# Nanobody design against a Eubacteriales helix-turn-helix domain-containing protein

Target sequence: MNDRIKELRSALGMNQTEFGKQIGIKQTTVAGYENGTRAPSDAVVLSICREFHVSEAWLRDGIEPMYVAMDDSDELNRIFEEIGASDDELIKAAIRVYWRLDEREKAAIGKLTSDLVAELDKKKNPGE

Starting nanobody, numbered sequentially along its chain: EVQLVESGGGLVQAGGSLRLSCVASGIDLDDDPQAWYRQPPGNERDWVATITRGIGYYADSVKGRFTVSRDNAKNTLYLQMNSLEPEDTATYYCWDSEYKIWGQGTLVTVSS

Modelled complex:
């Protein structure tokens, strides 16, 4: 476990002080975990896994993969943050226009999209 | 050749904004961590922000003012810096964790 805590911290580009601040622990505590003189509690292990999105099985036992799969909600929030920080004014305008549509207008776009996908699939699989 | 090239630095008044870019060549920026650091004049290089798997982590001094992001299609790492203060004056560097390489840096000067 101590080597994997160090591996995670080093991969994030943080020193022990910076890493500790993300999870609310002191630099000396992080140093103790990494050199094996202190064992993290279950609460600390869960805090590391939650904060950095790493697998508990990987952190405890070295079982790959290192990172947990992001759920759809986390991915969506990340995408919105990236769009907001970008220079892509076209996608920002598209989001605004779509969000301002009423329920009927959104349903029409949904139907058009579904019909388009189905029509393109006919071209890929004409013997269907 | 593998390299990272920062740009977008310059002189800005306090309260202003800048966006730094870091273009990678010879490698693909992906889900591995990339980070921004800064070196204030006469001081050590300090960690600023890390992005991994689309999640940003920030030093306390910049949290809420800076946003790290990545555009995989442009192979570019960004740092959006808002509400800039004179204490943010530094040379800013990007870093890639997979290849452990640094860019050349871009100077940001914030005047009061």
């Amino acid at each position: 476990m101590n080597d994997r805590i160090k591996e995670l911290r080093s991969a994030l580009g943080m020193n022990q002080t910076e890493f500790g601040k993300q999870i609310g622990i002191k630099q000396t505590t992080v140093a103790g975990y990494e050199n094996g003189t202190r064992a993290p509690s279950d609460a600390v292990v869960l805090s590391i896994c939650r904060e950095f999105h790493v697998s508990e099985a990987w952190l405890r036992d070295g079982i790959e993969p290192m990172y947990v799969a992001m759920d759809d909600s986390d991915e969506l929030n990340r995408i919105f943050e990236e769009i907001g920080a970008s220079d892509d004014e076209l996608i920002k305008a598209a989001i605004r226009v779509y969000w301002r549509l009423d329920e009927r207008e959104k349903a029409a776009i949904g139907k058009l999209t579904s019909d388009l996908v189905a029509e393109l699939d006919k071209k890929k699989n004409p013997g269907e | 050749e593998v390299q990272l090239v920062e740009s977008g630095g310059g002189l800005v008044q306090a309260g202003g904004s800048l966006r730094l870019s870091c273009v990678a060549s010879g490698i693909d920026l992906d889900d591995d961590p990339q980070a921004w650091y800064r070196q204030p004049p006469g001081n050590e290089r300090d960690w600023v922000a890390t992005i991994t798997r689309g999640i940003g982590y920030y030093a306390d001094s910049v949290k809420g003012r800076f946003t790290v992001s990545r555009d995989n299609a442009k192979n570019t790492l960004y740092l959006q810096m808002n509400s800039l203060e004179p204490e943010d004056t530094a040379t800013y560097y990007c870093w890639d964790s997979e290849y452990k390489i640094w860019g050349q840096g871009t100077l940001v000067t914030v005047s009061s």

All structures and binding effects described here were computed rather than observed in experiments.

## Trial 1: P33D, R53M and Y57M

The binder's P33, in CDR1, rested against target A11. In CDR2, R53 lay against target Y67 and hydrogen-bonded to the target's V68 backbone, while Y57 contacted target M14, E51 and F52 and hydrogen-bonded to the E51 backbone.

Replacing all three was predicted to weaken binding greatly, and no reliable binding pose emerged. Methionine offers neither original side chain's polar groups, and aspartate put a charge where proline had met a methyl group, but the effects could not be separated.

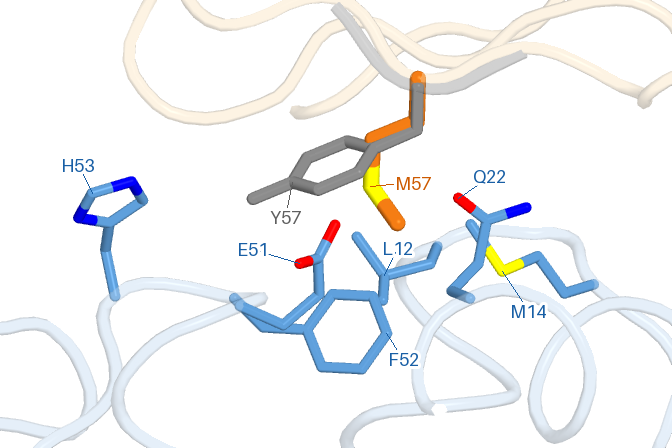
Y57M near target M14, E51 and F52, with the variant laid onto the earlier pose, the old side chain gray, the new one orange and target residues blue. Only one of the repeated predictions is pictured each time, with dashes for its possible hydrogen bonds; some don't hold up in repeat predictions, and the text doesn't count them.

## Trial 2: S97G

The binder's S97, in CDR3, sat against target A11. Changing it to glycine was expected to hurt badly, and the binder's placement became uncertain. Glycine has no side chain to meet A11 and may also have loosened the loop.

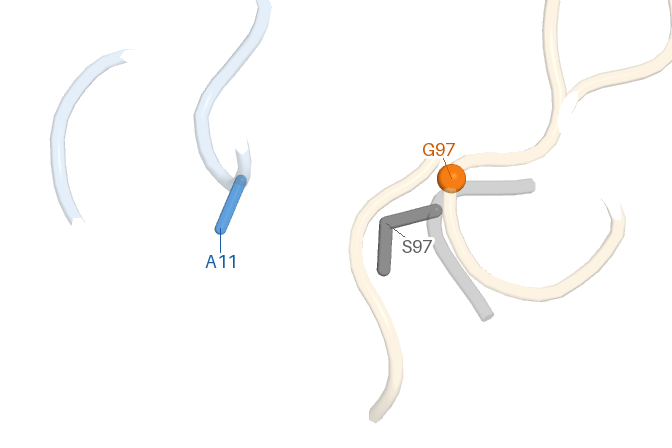
S97G beside target A11.

## Trial 3: P33E, T52S and Y57V

Binder P33 touched target A11, T52 in CDR2 grazed target L12 and Y67, and Y57 lay across target M14, E51 and F52. The predicted effect of changing them together was strongly negative, with no dependable pose. As in trial 1, an acidic residue at 33 came with the loss of the ring at 57, so either or both could have been responsible, and T52S may have contributed.

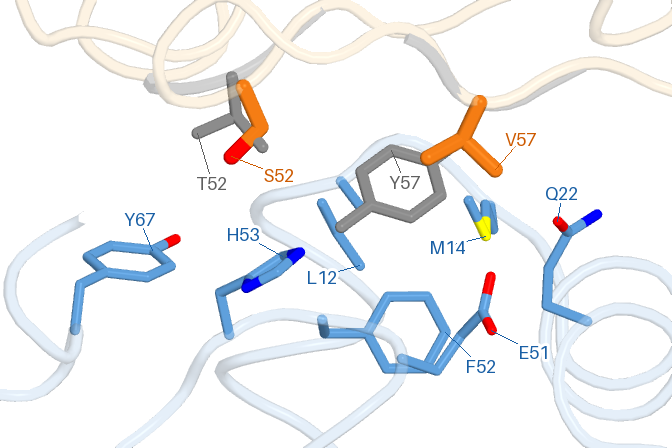
Y57V and T52S near target L12, M14, F52 and Y67, with the variant laid onto the earlier pose.

## Trial 4: S97K

This change put a long, positive side chain where binder S97 met target A11. It was predicted to weaken binding. Lysine still touched A11, but the binder's framework residue R19 lost its hydrogen bond to the target's A85 backbone and its salt bridge to target D87. The larger residue may have shifted the binder enough to disturb these distant contacts.

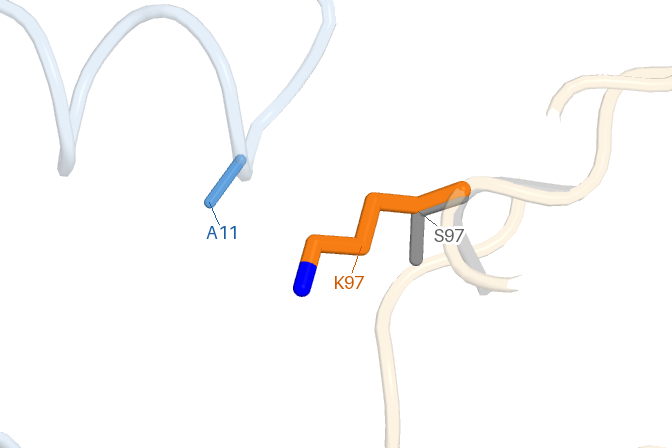
S97K beside target A11, with the old binder laid onto the new pose.

## Trial 5: R53G

Binder R53, which met the target's Y67 ring and V68 backbone, was reduced to glycine. A large loss of binding was predicted, and no pose could be trusted. With G54 next door, the change created two consecutive glycines, so CDR2 plausibly lost stiffness as well as its hold on this target loop.

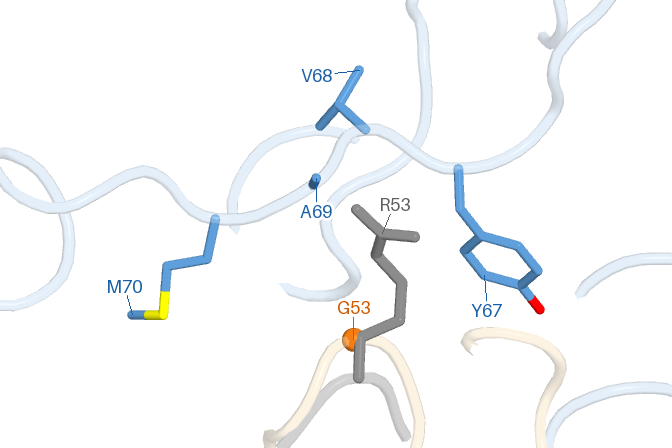
R53G beside target Y67, V68, A69 and M70.

## Trial 6: R53F, G54S and Y57L

All three changes fell in CDR2. R53 had engaged target Y67 and V68, G54 had brushed target R78 and E82, and Y57 had contacted target M14, E51 and F52.

The combination was expected to hurt, though less than trials 1 and 3, and its pose was again uncertain. Phenylalanine and leucine kept hydrophobic bulk but could form no side-chain hydrogen bonds, which may have mattered. No single change could be blamed.

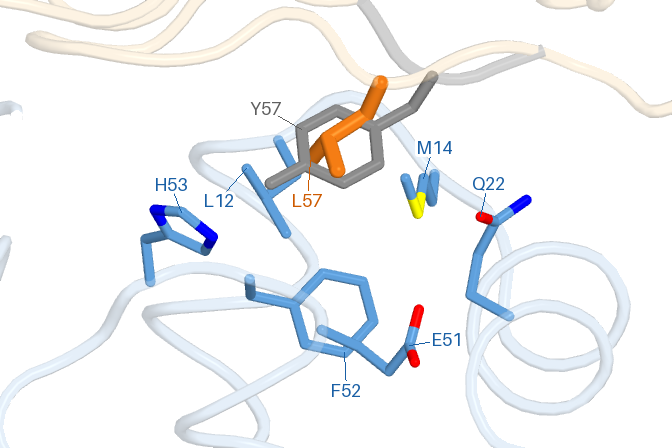
Y57L among target L12, M14, Q22, E51, F52 and H53.

## Trial 7: I55Y

The binder's I55, in CDR2, nestled against target H53 and M70. Tyrosine here was predicted to strengthen binding, and this variant replaced the starting design as the current lead.

Y55 kept both contacts and also reached D74 on a target helix, touching it and forming a hydrogen bond. Tyrosine seemed to suit this mixed surface, with a ring for the histidine and methionine and a hydroxyl for the aspartate.

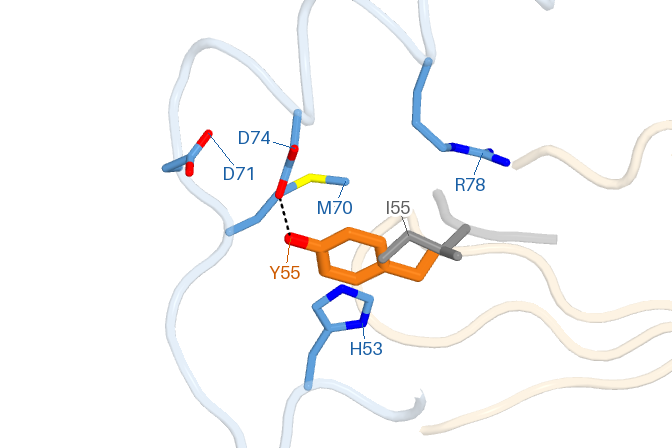
I55Y near target H53, M70, D71, D74 and R78.

## Trial 8: W95I

In the current lead, the CDR3 residue W95 covered target A11 and G13. With isoleucine in its place, the predicted effect was large and negative. I95 made no lasting contact with the target. Alanine and glycine offer little side chain to grip, so a broad, flat ring was probably needed to reach them.

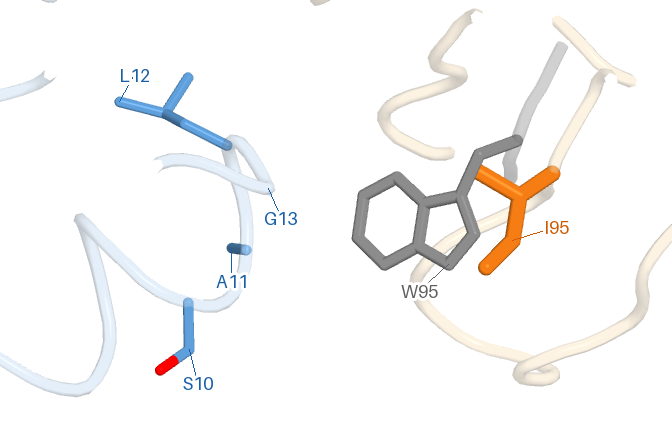
W95I near target S10, A11, L12 and G13.

## Trial 9: G54A, W95L and S97T

The backbone of binder G54 hydrogen-bonded to target R78, W95 covered target A11 and G13, and S97 touched A11. Together, these changes were predicted to weaken binding.

A54 contacted target M70 in place of the R78 bond, T97 hydrogen-bonded to the A11 backbone, and L95 had no stable contact. Binder Y57 gained contact with target H53 but lost its bond to the E51 backbone, and binder R53 let go of target Y67 and V68. The new contacts apparently did not offset these losses, though each change's share was unknown.

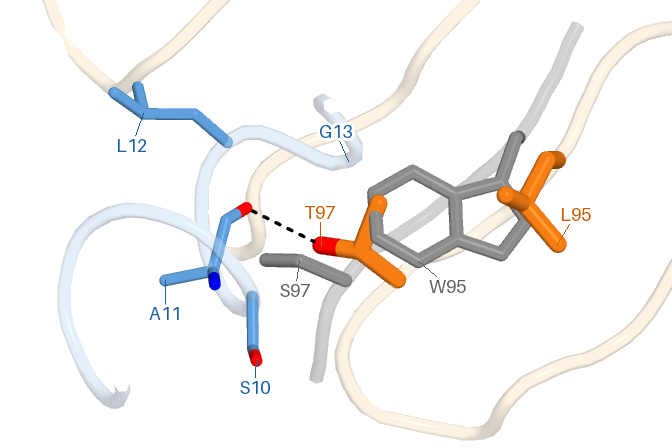
S97T and W95L near target S10, A11, L12 and G13.

## Trial 10: Y55R

Binder Y55 lay against target H53, M70 and D74, with a hydrogen bond to D74. Arginine was expected to hurt. It formed a salt bridge with D74 and both touched and hydrogen-bonded to H53, but it no longer contacted M70. An exposed charge pair may have been worth less than a rigid ring seated against the methionine.

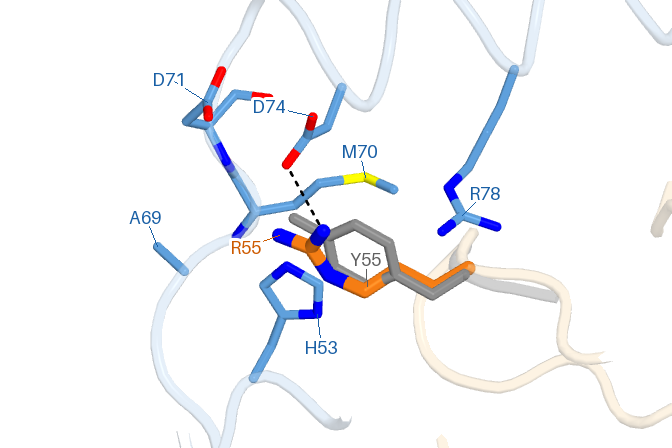
Y55R near target H53, M70, D74 and R78.

## Trial 11: T50W

Binder T50, in CDR2, pressed against target L12 and hydrogen-bonded to its backbone. Tryptophan was predicted to weaken binding severely, and the model settled on no clear pose. A residue so close to the target's backbone probably had little room to grow, and the threonine hydroxyl was gone as well.

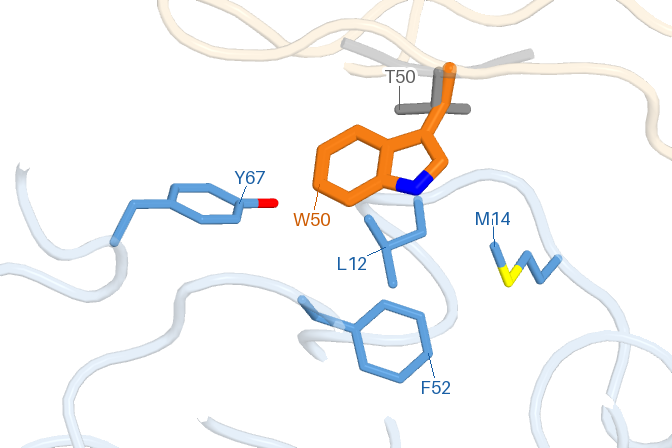
T50W near target L12, M14, F52 and Y67.

## Trial 12: W95V

Valine replaced the binder tryptophan that covered target A11 and G13. The predicted effect was negative, though milder than with isoleucine. V95 held no persistent contact, and the binder's framework residue Y37 stopped resting against G13. Again, a shorter aliphatic side chain seemed unable to reach the target. The contacts did not explain why valine cost less.

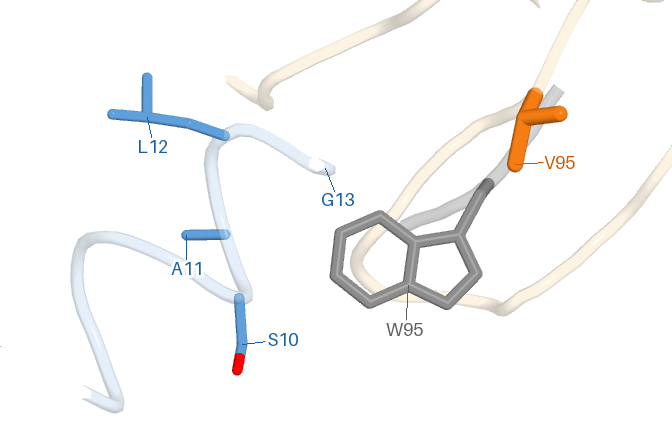
W95V near target S10, A11, L12 and G13.

## Trial 13: Y57R

Binder Y57 contacted target M14, E51 and F52 and hydrogen-bonded to the E51 backbone. Changing it alone to arginine was expected to hurt greatly, and no credible pose remained. Although E51 is acidic, the methionine and phenylalanine probably favored an aromatic ring over a flexible, charged chain. That reading also fitted the three combinations that had removed this tyrosine.

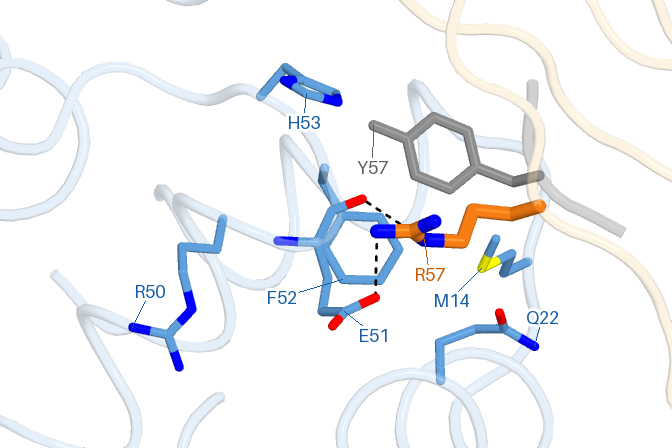
Y57R near target M14, Q22, R50, E51, F52 and H53.

## Trial 14: T50R

Arginine took the place of binder T50, which touched target L12 and bonded to its backbone. The predicted effect was strongly negative, and the pose was unresolved. Arginine can donate hydrogen bonds, but like tryptophan it is much larger than threonine. Crowding was the simplest explanation for both results.

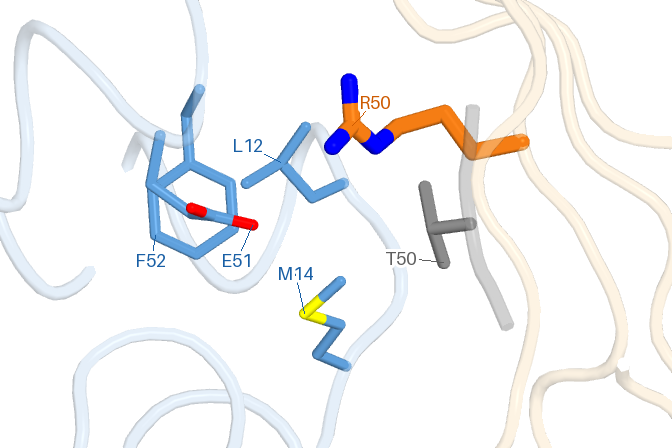
T50R near target L12, M14, E51 and F52.

## Trial 15: R53N

Binder R53 leaned on target Y67 and hydrogen-bonded to the target's V68 backbone. Asparagine was expected to help, and the variant, still carrying I55Y, became the current lead.

N53 kept the backbone bond and gave up the Y67 contact, which binder P33 picked up. The position evidently needed neither length nor positive charge. A compact amide may have made the same bond with less flexibility to lose, while glycine in trial 5 had offered no side chain at all.

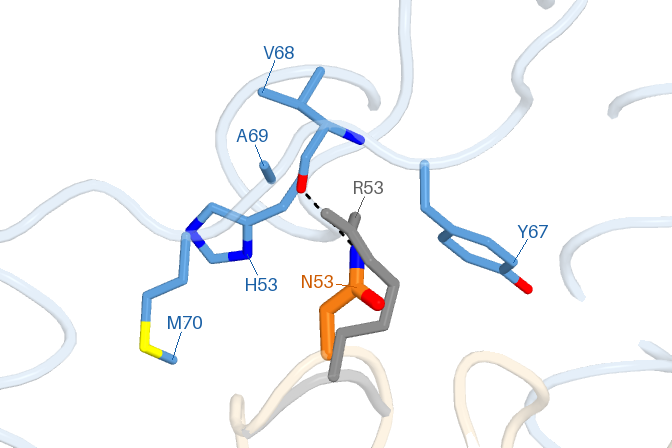
R53N near target H53, Y67, V68, A69 and M70.

## Trial 16: E98K

Binder E98, in CDR3, had no regular contact with the target. Reversing its charge was predicted to leave binding about the same, and the change was not kept. K98 also stayed clear of the target, which probably explained the tolerance. The binder's framework residue N82 lost a hydrogen bond to the target's A85 backbone, at no evident net cost.

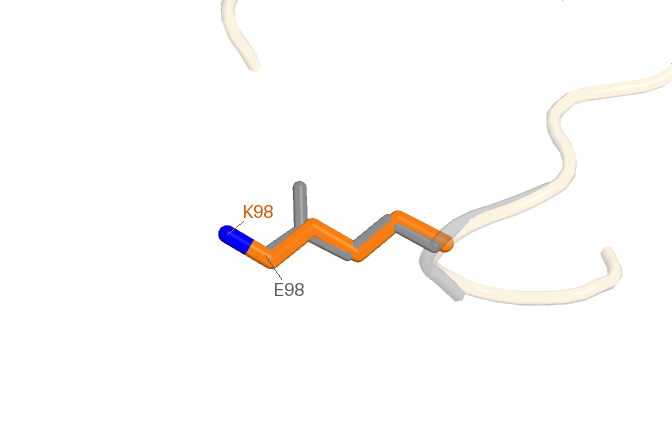
E98K, with no target residue close enough to be drawn.

## Trial 17: T52A, E98K and K100N

In the current lead, binder T52 rested against target Y67, while E98 and K100 in CDR3 had no sustained target contacts. The three changes were predicted to strengthen binding and were all kept.

A52 only grazed target L12, and K98 and N100 remained out of contact. Binder N53 took over the Y67 contact from P33, and Y57 lost hydrogen bonds to the target's F52 backbone and to H53. These shifts did not clearly explain the gain. E98K alone had been neutral, but the contributions within this combination were not isolated.

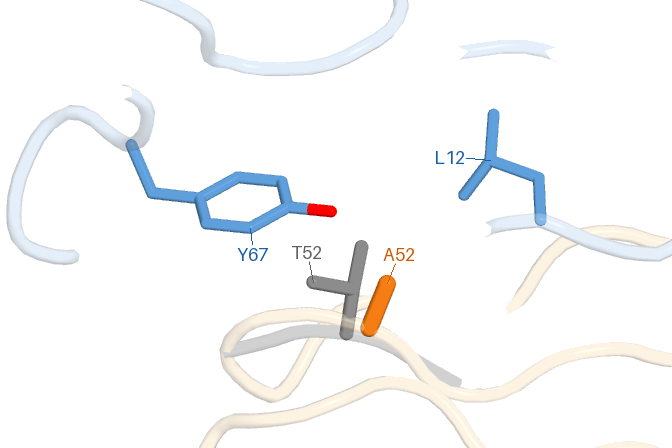
T52A near target L12 and Y67.

## The final design

The best design overall came from trial 17 and carried T52A, R53N, I55Y, E98K and K100N. It was predicted to bind much more strongly than the starting nanobody, and its interface was modelled with confidence.

Final sequence: EVQLVESGGGLVQAGGSLRLSCVASGIDLDDDPQAWYRQPPGNERDWVATIANGYGYYADSVKGRFTVSRDNAKNTLYLQMNSLEPEDTATYYCWDSKYNIWGQGTLVTVSS

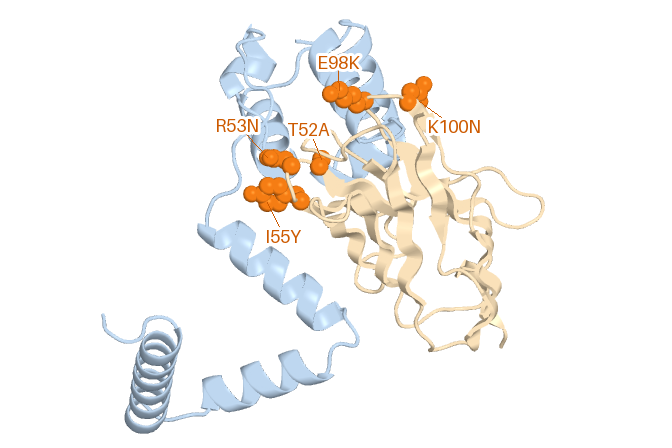
The final complex, with the target pale blue, the binder pale orange and the side chains that differ from the start as orange spheres.

## What this target wants from a binder

The predictions favored close coverage of target A11 to M14, where a helix ran into a loop. This called for a broad ring at binder position 95, a small hydroxyl-bearing residue at 50 and serine at 97. Binder P33, Y37 and W47 completed the patch.

In CDR2, the predictions favored tyrosine at 57 against target M14 and F52, tyrosine at 55 spanning target H53, M70 and D74, and a compact polar residue at 53 for the target's Y67 and V68. The backbones of binder G54 and Y58 bonded to target R78 and Q22, respectively. Binder framework residues T67, V68, S69, Q80 and N82 met the target helix carrying R78, E82 and A85, although they were never varied.

The changes to avoid, according to the predictions, were bulky residues at binder position 50, smaller aliphatic residues at 95, glycine at 53, and glycine or lysine at 97. Arginine in place of either interface tyrosine at 55 or 57 was also disfavored despite the acidic target residues nearby, so fitting shapes and well-placed hydrogen bonds appeared to matter more than opposite charges.